Student: The target is an Erysipelotrichales resolvase/invertase-type recombinase catalytic domain-containing protein.

Target sequence: MQKQIKAWIYCRVREGGSRILLDYQAAALEDYALKNNMNIVGVIKEISEGKWLDSFKMNFLINAIRKKEINIVLVYCPSRISIYRDIVDEFEMFCHVHHVQLISIKEYMISQLT

Starting nanobody sequence: ELQLVESGGGLVQAGGSLTVSCAASGSVSRIWVMGWSRQAPGKERELVAEISMSGSTYYADTVKGRFTISRDNAKNTLYLQMNSLKPEDTAMYYCAAPLSFYYDDPGGTYWGQGTQVTVSG

Predicted starting complex, target first:
């Protein structure tokens, strides 16, 4: 029997950003997880500037990755992790080292439009 | 290009009421969420209220029960009815619309030039 894939959803908007967009991100990511038979074990909605990986909620996610409690991190797009590309690259390498896949659904969502 | 123009600001006594408006023009077909933010002198800009195209709303705790946001989709106009105004509501009020359906990174949010609301008393 194959074990169910454990996914953690991470959503972020900047300080002063739209709170309604957090709900849109989460809904899209939850739908993606359902359609791909993933078990959602966590959902984080965060309000932060997304510069450094030092927020309380981001550290919670990092600890889950380090302990190998999840298989996948789901985000709408890479900039949800950080507005700095080099920080996103570091996060993705951290995931890889811990056998966690970072999946961005933006291109999938675009391909569903005709 | 999306353009946002606020109007209706002014001086009002504490306890009074005021409605501010935001007219959107240009690329309005991509507006899913519109909102109001405010900035008092020496303070960071803060989100006050927002409304989605379907009518879902968000209000900051500091204005709940006193402010009502609404939109007229046919006229592409956003309204903020402000009641029971307090001196701490004094600020420049900005209309904003993120262009992305899912995120609002810098450069992806359109802002108006603002309208001043001053509450005396």
């Amino acid at each position: 029997m194959q074990k169910q894939i454990k996914a953690w959803i991470y959503c972020r908007v900047r300080e002063g950003g739209s709170r309604i967009l957090l709900d849109y991100q989460a809904a899209a990511l939850e739908d993606y997880a359902l359609k791909n038979n993933m078990n959602i074990v966590g959902v984080i909605k965060e309000i932060s500037e997304g510069k450094w990986l030092d927020s309380f909620k981001m550290n919670f996610l990092i600890n889950a990755i380090r302990k190998k409690e999840i298989n996948i991190v789901l985000v709408y797009c890479p900039s949800r992790i950080s507005i700095y590309r080099d920080i996103v690259d570091e996060f993705e390498m951290f995931c890889h080292v811990h056998h966690v896949q970072l999946i961005s659904i933006k291109e999938y969502m675009i391909s569903q439009l005709t | 290009e999306l353009q946002l123009v606020e109007s209706g600001g002014g001086l009002v006594q504490a306890g009074g009421s005021l409605t501010v408006s935001c007219a959107a023009s240009g690329s309005v077909s991509r507006i899913w969420v519109m909102g109001w933010s405010r900035q008092a002198p020496g303070k960071e800009r803060e989100l006050v209220a927002e409304i989605s195209m379907s009518g879902s709303t968000y209000y900051a705790d500091t204005v709940k029960g006193r402010f009502t946001i609404s939109r007229d989709n046919a006229k592409n106009t956003l309204y903020l009815q402000m009641n029971s105004l307090k001196p701490e509501d004094t600020a420049m009020y900005y209309c904003a619309a993120p262009l992305s359906f899912y995120y609002d990174d810098p450069g992806g949010t359109y802002w108006g030039q603002g309208t001043q609301v001053t509450v005396s008393g």

Tutor: All structures here are modelled, and the binding effects are predicted from them rather than measured.

Student: The binder's Asp104, in CDR3, touches target Gly17 and makes backbone-mediated hydrogen bonds with Arg14 and Ser18. Is Asp104→Leu a favourable replacement?

Tutor: No, it is predicted to be very unfavourable. The mutant has no reliable pose, but leucine probably cannot replace aspartate's side-chain hydrogen bonding. The starting sequence remains our template, the best design so far.

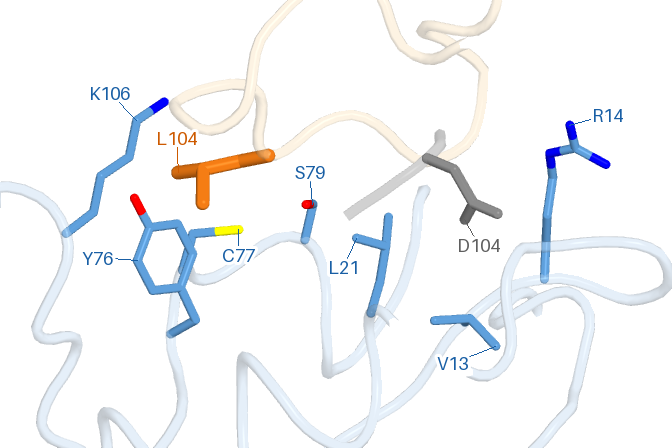
Asp104→Leu overlaid on the template's pose, with the old side chain gray, the new one orange, and target residues including Arg14 and Leu21 blue. Dashes in these pictures mark polar contacts in a single prediction; a bond that most other predictions lack is treated as absent in the text.

Student: The binder's Tyr103 rests against target Tyr76, Cys77 and Arg80. Tyr103→Lys: keep or toss?

Tutor: Toss; predicted binding worsens sharply, and no convincing pose emerges. Losing the ring and bringing a positive charge near Arg80 may both hurt.

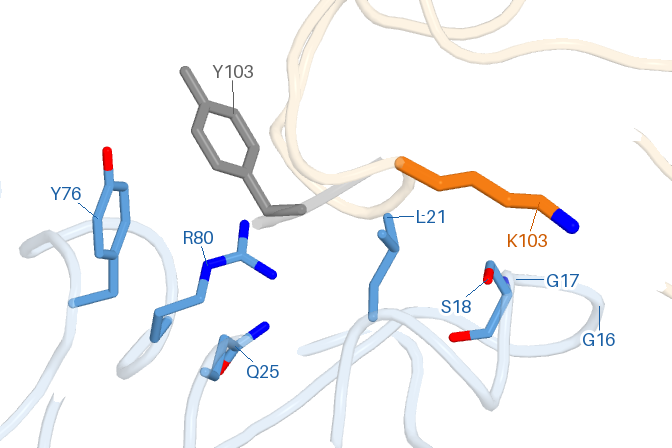
Tyr103→Lys overlaid on the template's pose, near target Tyr76 and Arg80.

Student: Ser56 in CDR2 only grazes target Ile20. Is Ser56→Met neutral?

Tutor: Yes, neutral in the prediction. Methionine does pack against Ile20, but this extra contact apparently adds little, so serine stays.

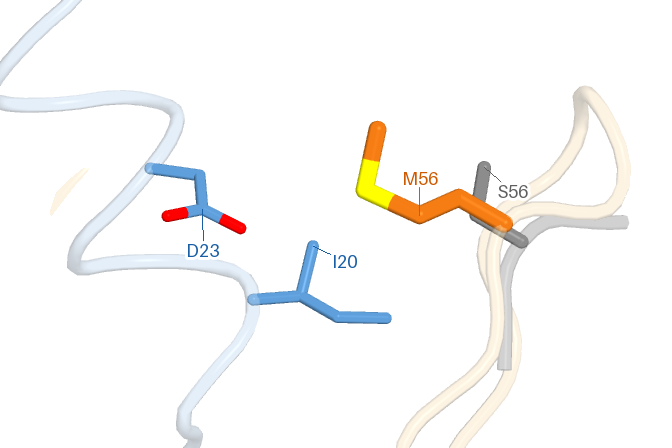
Ser56→Met with target Ile20 and Asp23.

Student: Tyr102 in CDR3 contacts target Tyr24, Gln25, Ala28, Tyr76 and Met109, and its backbone hydrogen-bonds to Gln25. Is binding stronger or weaker with Tyr102→Arg?

Tutor: Much weaker, as modelled, with no dependable pose. That largely nonpolar patch probably suits an aromatic ring better than a flexible, charged chain.

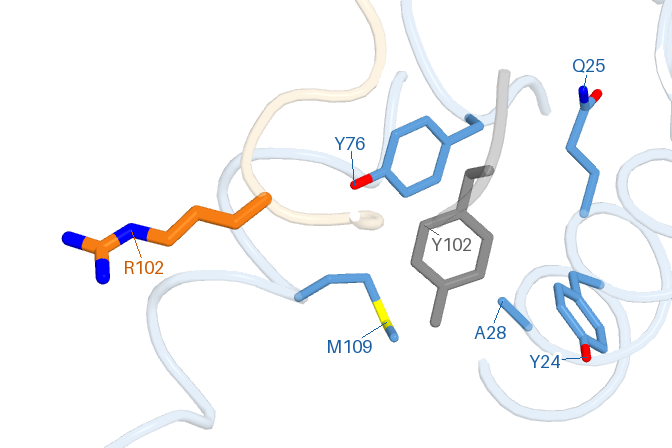
Tyr102→Arg overlaid on the template's pose, among target Tyr24, Tyr76 and Met109.

Student: The binder's Asp105 forms salt bridges with target Arg12 and Arg80 and a hydrogen bond with Ser79. Is Asp105→Asn an upgrade or a downgrade?

Tutor: A predicted downgrade. The mutant's placement is uncertain, but asparagine keeps aspartate's size without its charge, which suggests that the charge helps near these arginines.

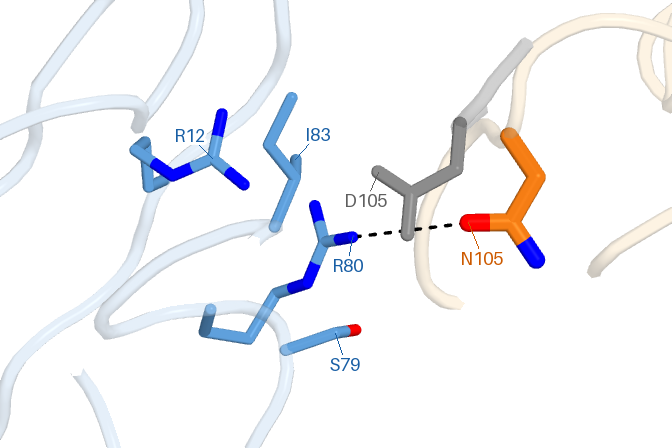
Asp105→Asn with target Arg12, Ser79 and Arg80.

Student: Ser100 in CDR3 just brushes target Leu21. Is Ser100→Gly favourable?

Tutor: Yes, it is predicted to be favourable, and it enters the template. Glycine still only brushes Leu21, while binder Trp32 gains contact with target Tyr24. Glycine's backbone freedom may let the loop settle more comfortably.

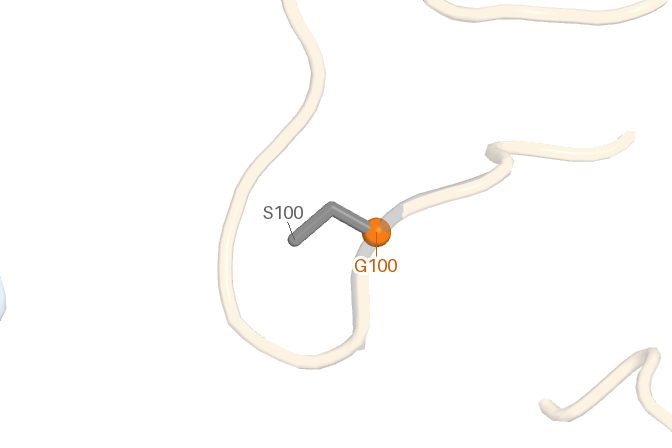
Ser100→Gly, with no target residue close enough to be drawn.

Student: Back to binder Tyr103, against target Tyr76, Cys77 and Arg80. Keep or toss Tyr103→Ala?

Tutor: Toss; computed binding worsens. Alanine makes no lasting target contact. Binder Asp104 gains a salt bridge to target Arg80 but loses its bond to Ser18, and binder Trp32 leaves target Tyr24. A methyl group seems unable to stand in for tyrosine.

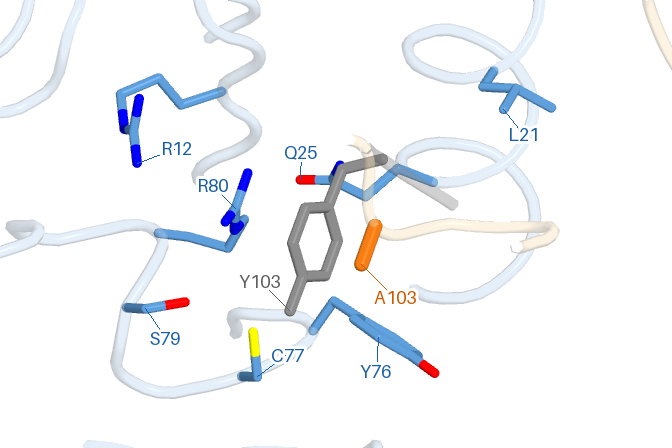
Tyr103→Ala with target Tyr76, Cys77 and Arg80.

Student: Ser52 in CDR2 sits against target Ile20. Is Ser52→Tyr neutral?

Tutor: No, it is predicted to be highly detrimental. No trustworthy pose results, plausibly because a bulky ring cannot fit where serine meets the target's helix.

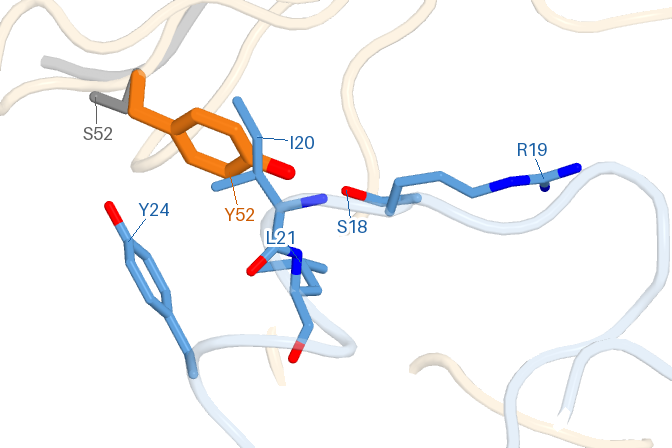
Ser52→Tyr overlaid on the template's pose, near target Arg19, Ile20 and Leu21.

Student: Trp32 in CDR1 leans on target Tyr24. Stronger or weaker with Trp32→Lys?

Tutor: Stronger, by prediction, so Lys32 joins Gly100 in the template. Lysine has no stable target contact, and binder Asp105 loses its salt bridge with target Arg80. The contacts do not explain this gain.

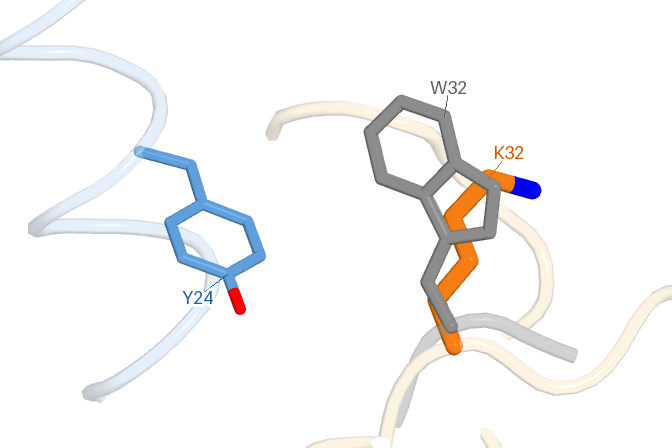
Trp32→Lys beside target Tyr24.

Student: Binder Tyr103 still meets target Tyr76, Cys77 and Arg80. Is Tyr103→Phe an upgrade or a downgrade?

Tutor: A large predicted downgrade. Phenylalanine scarcely reaches Tyr76. Binder Tyr102 loses its hydrogen bond to target Gln25, and binder Asp104 loses hold of target Gly17 and Ser18. Only a hydroxyl is removed, so that group may help seat the loop, although no specific partner for it is evident.

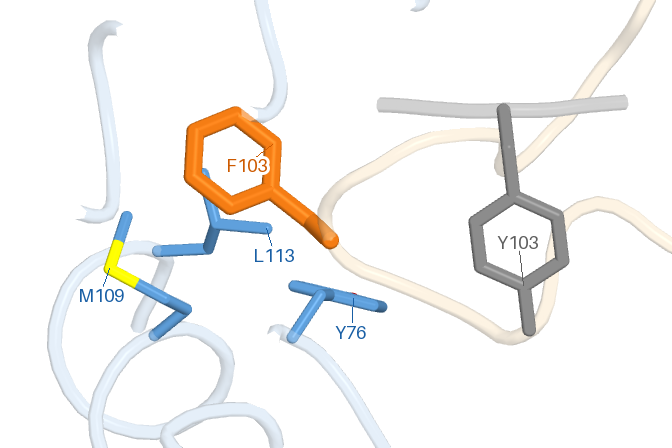
Tyr103→Phe with the template overlaid on the mutant's pose, near target Tyr76, Met109 and Leu113.

Student: Phe101 in CDR3 touches target Leu113. Is Phe101→Asp favourable?

Tutor: Yes, the prediction is favourable, and Asp101 is carried forward. It gives up Leu113 and only skims target Leu21 and Tyr24. A negative charge might suit this arginine-rich surface, but no new salt bridge supports that idea.

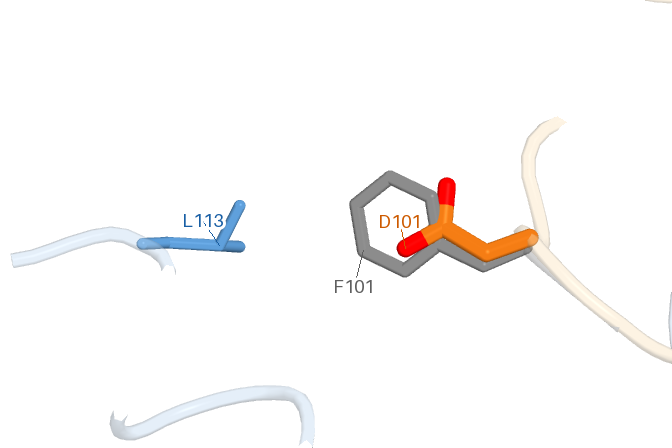
Phe101→Asp beside target Leu113.

Student: Ile51 in CDR2 has marginal contact with target Ile20. Ile51→Arg: keep or toss?

Tutor: Either; predicted binding is essentially unaffected, so isoleucine stays. Arginine is just as marginal, and binder Pro106 picks up contact with target Arg14 without evident benefit.

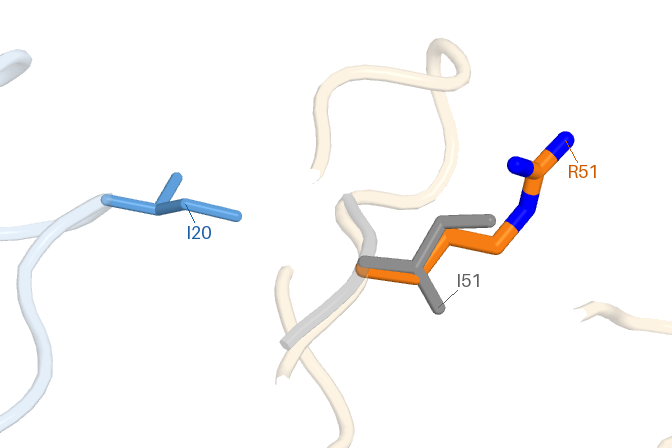
Ile51→Arg beside target Ile20.

Student: Binder Tyr102 lies among target Tyr24, Gln25, Ala28, Tyr76 and Met109. Is Tyr102→Ala neutral?

Tutor: No, its computed effect is severely detrimental, and the mutant cannot be placed reliably. Since both alanine and arginine fare badly, the ring's broad packing is probably what matters.

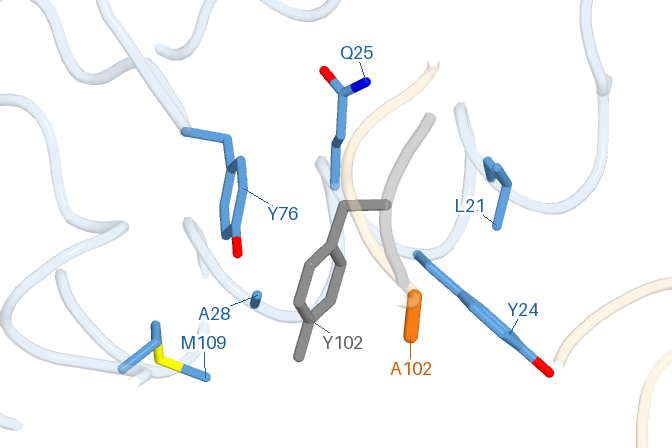
Tyr102→Ala among target Tyr24, Gln25, Tyr76 and Met109.

Student: With binder Tyr103 against target Tyr76, Cys77 and Arg80, does Tyr103→Thr make binding stronger or weaker?

Tutor: Far weaker in the model. Threonine retains Tyr76 and Arg80 but loses Cys77. Binder Asp104 gains contact with target Val13, and binder Asp105 regains its salt bridge to target Arg80. A hydroxyl on a short side chain apparently cannot replace tyrosine, even with those additions.

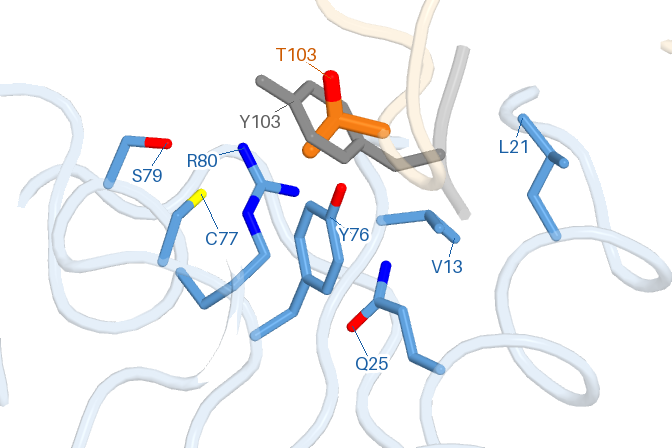
Tyr103→Thr with target Tyr76, Cys77 and Arg80.

Student: Glu50 in CDR2 touches target Ser18 and Ile20, hydrogen-bonding to Ser18 and the backbone of Arg19 and Ile20. Is Glu50→Phe an upgrade or a downgrade?

Tutor: A steep predicted downgrade, with no credible pose. Glutamate probably caps the exposed backbone amides at the start of the target's helix, which phenylalanine cannot do.

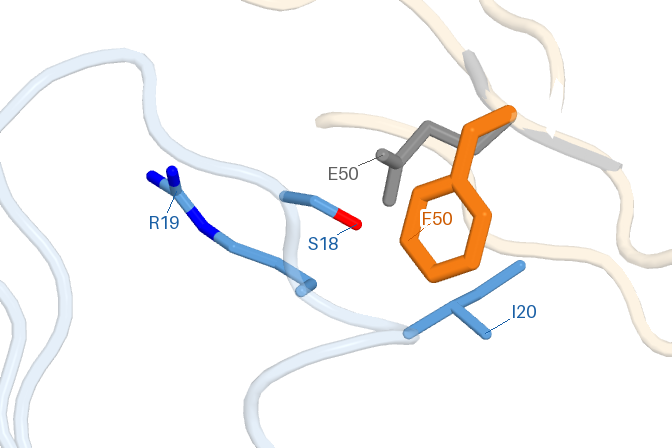
Glu50→Phe overlaid on the template's pose, near target Ser18, Arg19 and Ile20.

Student: Binder Ile51 hardly meets target Ile20. Is Ile51→Ser favourable?

Tutor: It is predicted to be neither favourable nor harmful, so the template stands. Serine also just grazes Ile20. With arginine and serine both tolerated, this side chain probably contributes little to the interface.

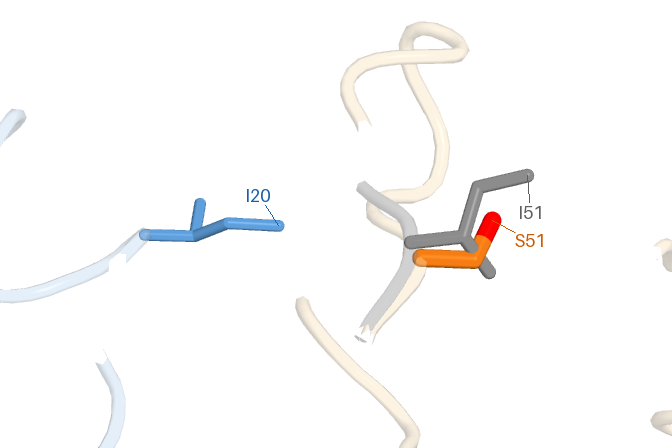
Ile51→Ser beside target Ile20.

Student: Which design ranks best overall?

Tutor: The one carrying Trp32→Lys + Ser100→Gly + Phe101→Asp, whose predicted binding is far better than the starting nanobody's.

Its sequence: ELQLVESGGGLVQAGGSLTVSCAASGSVSRIKVMGWSRQAPGKERELVAEISMSGSTYYADTVKGRFTISRDNAKNTLYLQMNSLKPEDTAMYYCAAPLGDYYDDPGGTYWGQGTQVTVSG

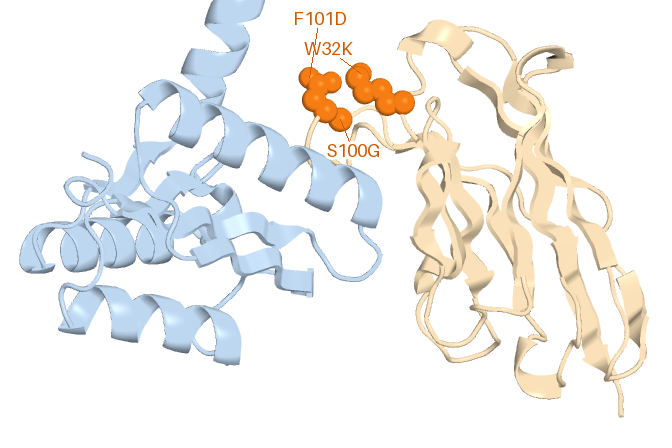
The whole final complex, with the target pale blue, the binder pale orange, and the side chains that differ from the start as orange spheres.

Student: What does this target want from a binder?

Tutor: The predictions favour two anchoring regions, both present in this confidently modelled complex. In CDR3, Tyr102 spans target Tyr24, Gln25, Ala28, Tyr76 and Met109. Binder Tyr103 meets target Tyr76, Cys77 and Arg80, and seems to need both ring and hydroxyl. Binder Asp104 now forms a salt bridge with target Arg14. Aspartate is also preferred to asparagine at binder position 105, though its contacts do not persist in the final model.

In CDR2, they favour Glu50 hydrogen-bonding to target Ser18 through Ile20, and a small residue such as serine at binder position 52. Around these, binder Val33, Leu47, Tyr58 and Pro98 cover target Arg19 through Leu21.

At the binder's margins, they favour Lys32, Gly100 and Asp101 despite little direct contact, while positions 51 and 56 tolerate the replacements tried. They argue against replacing either anchoring tyrosine, putting hydrophobic side chains in place of Glu50 or Asp104, or crowding position 52.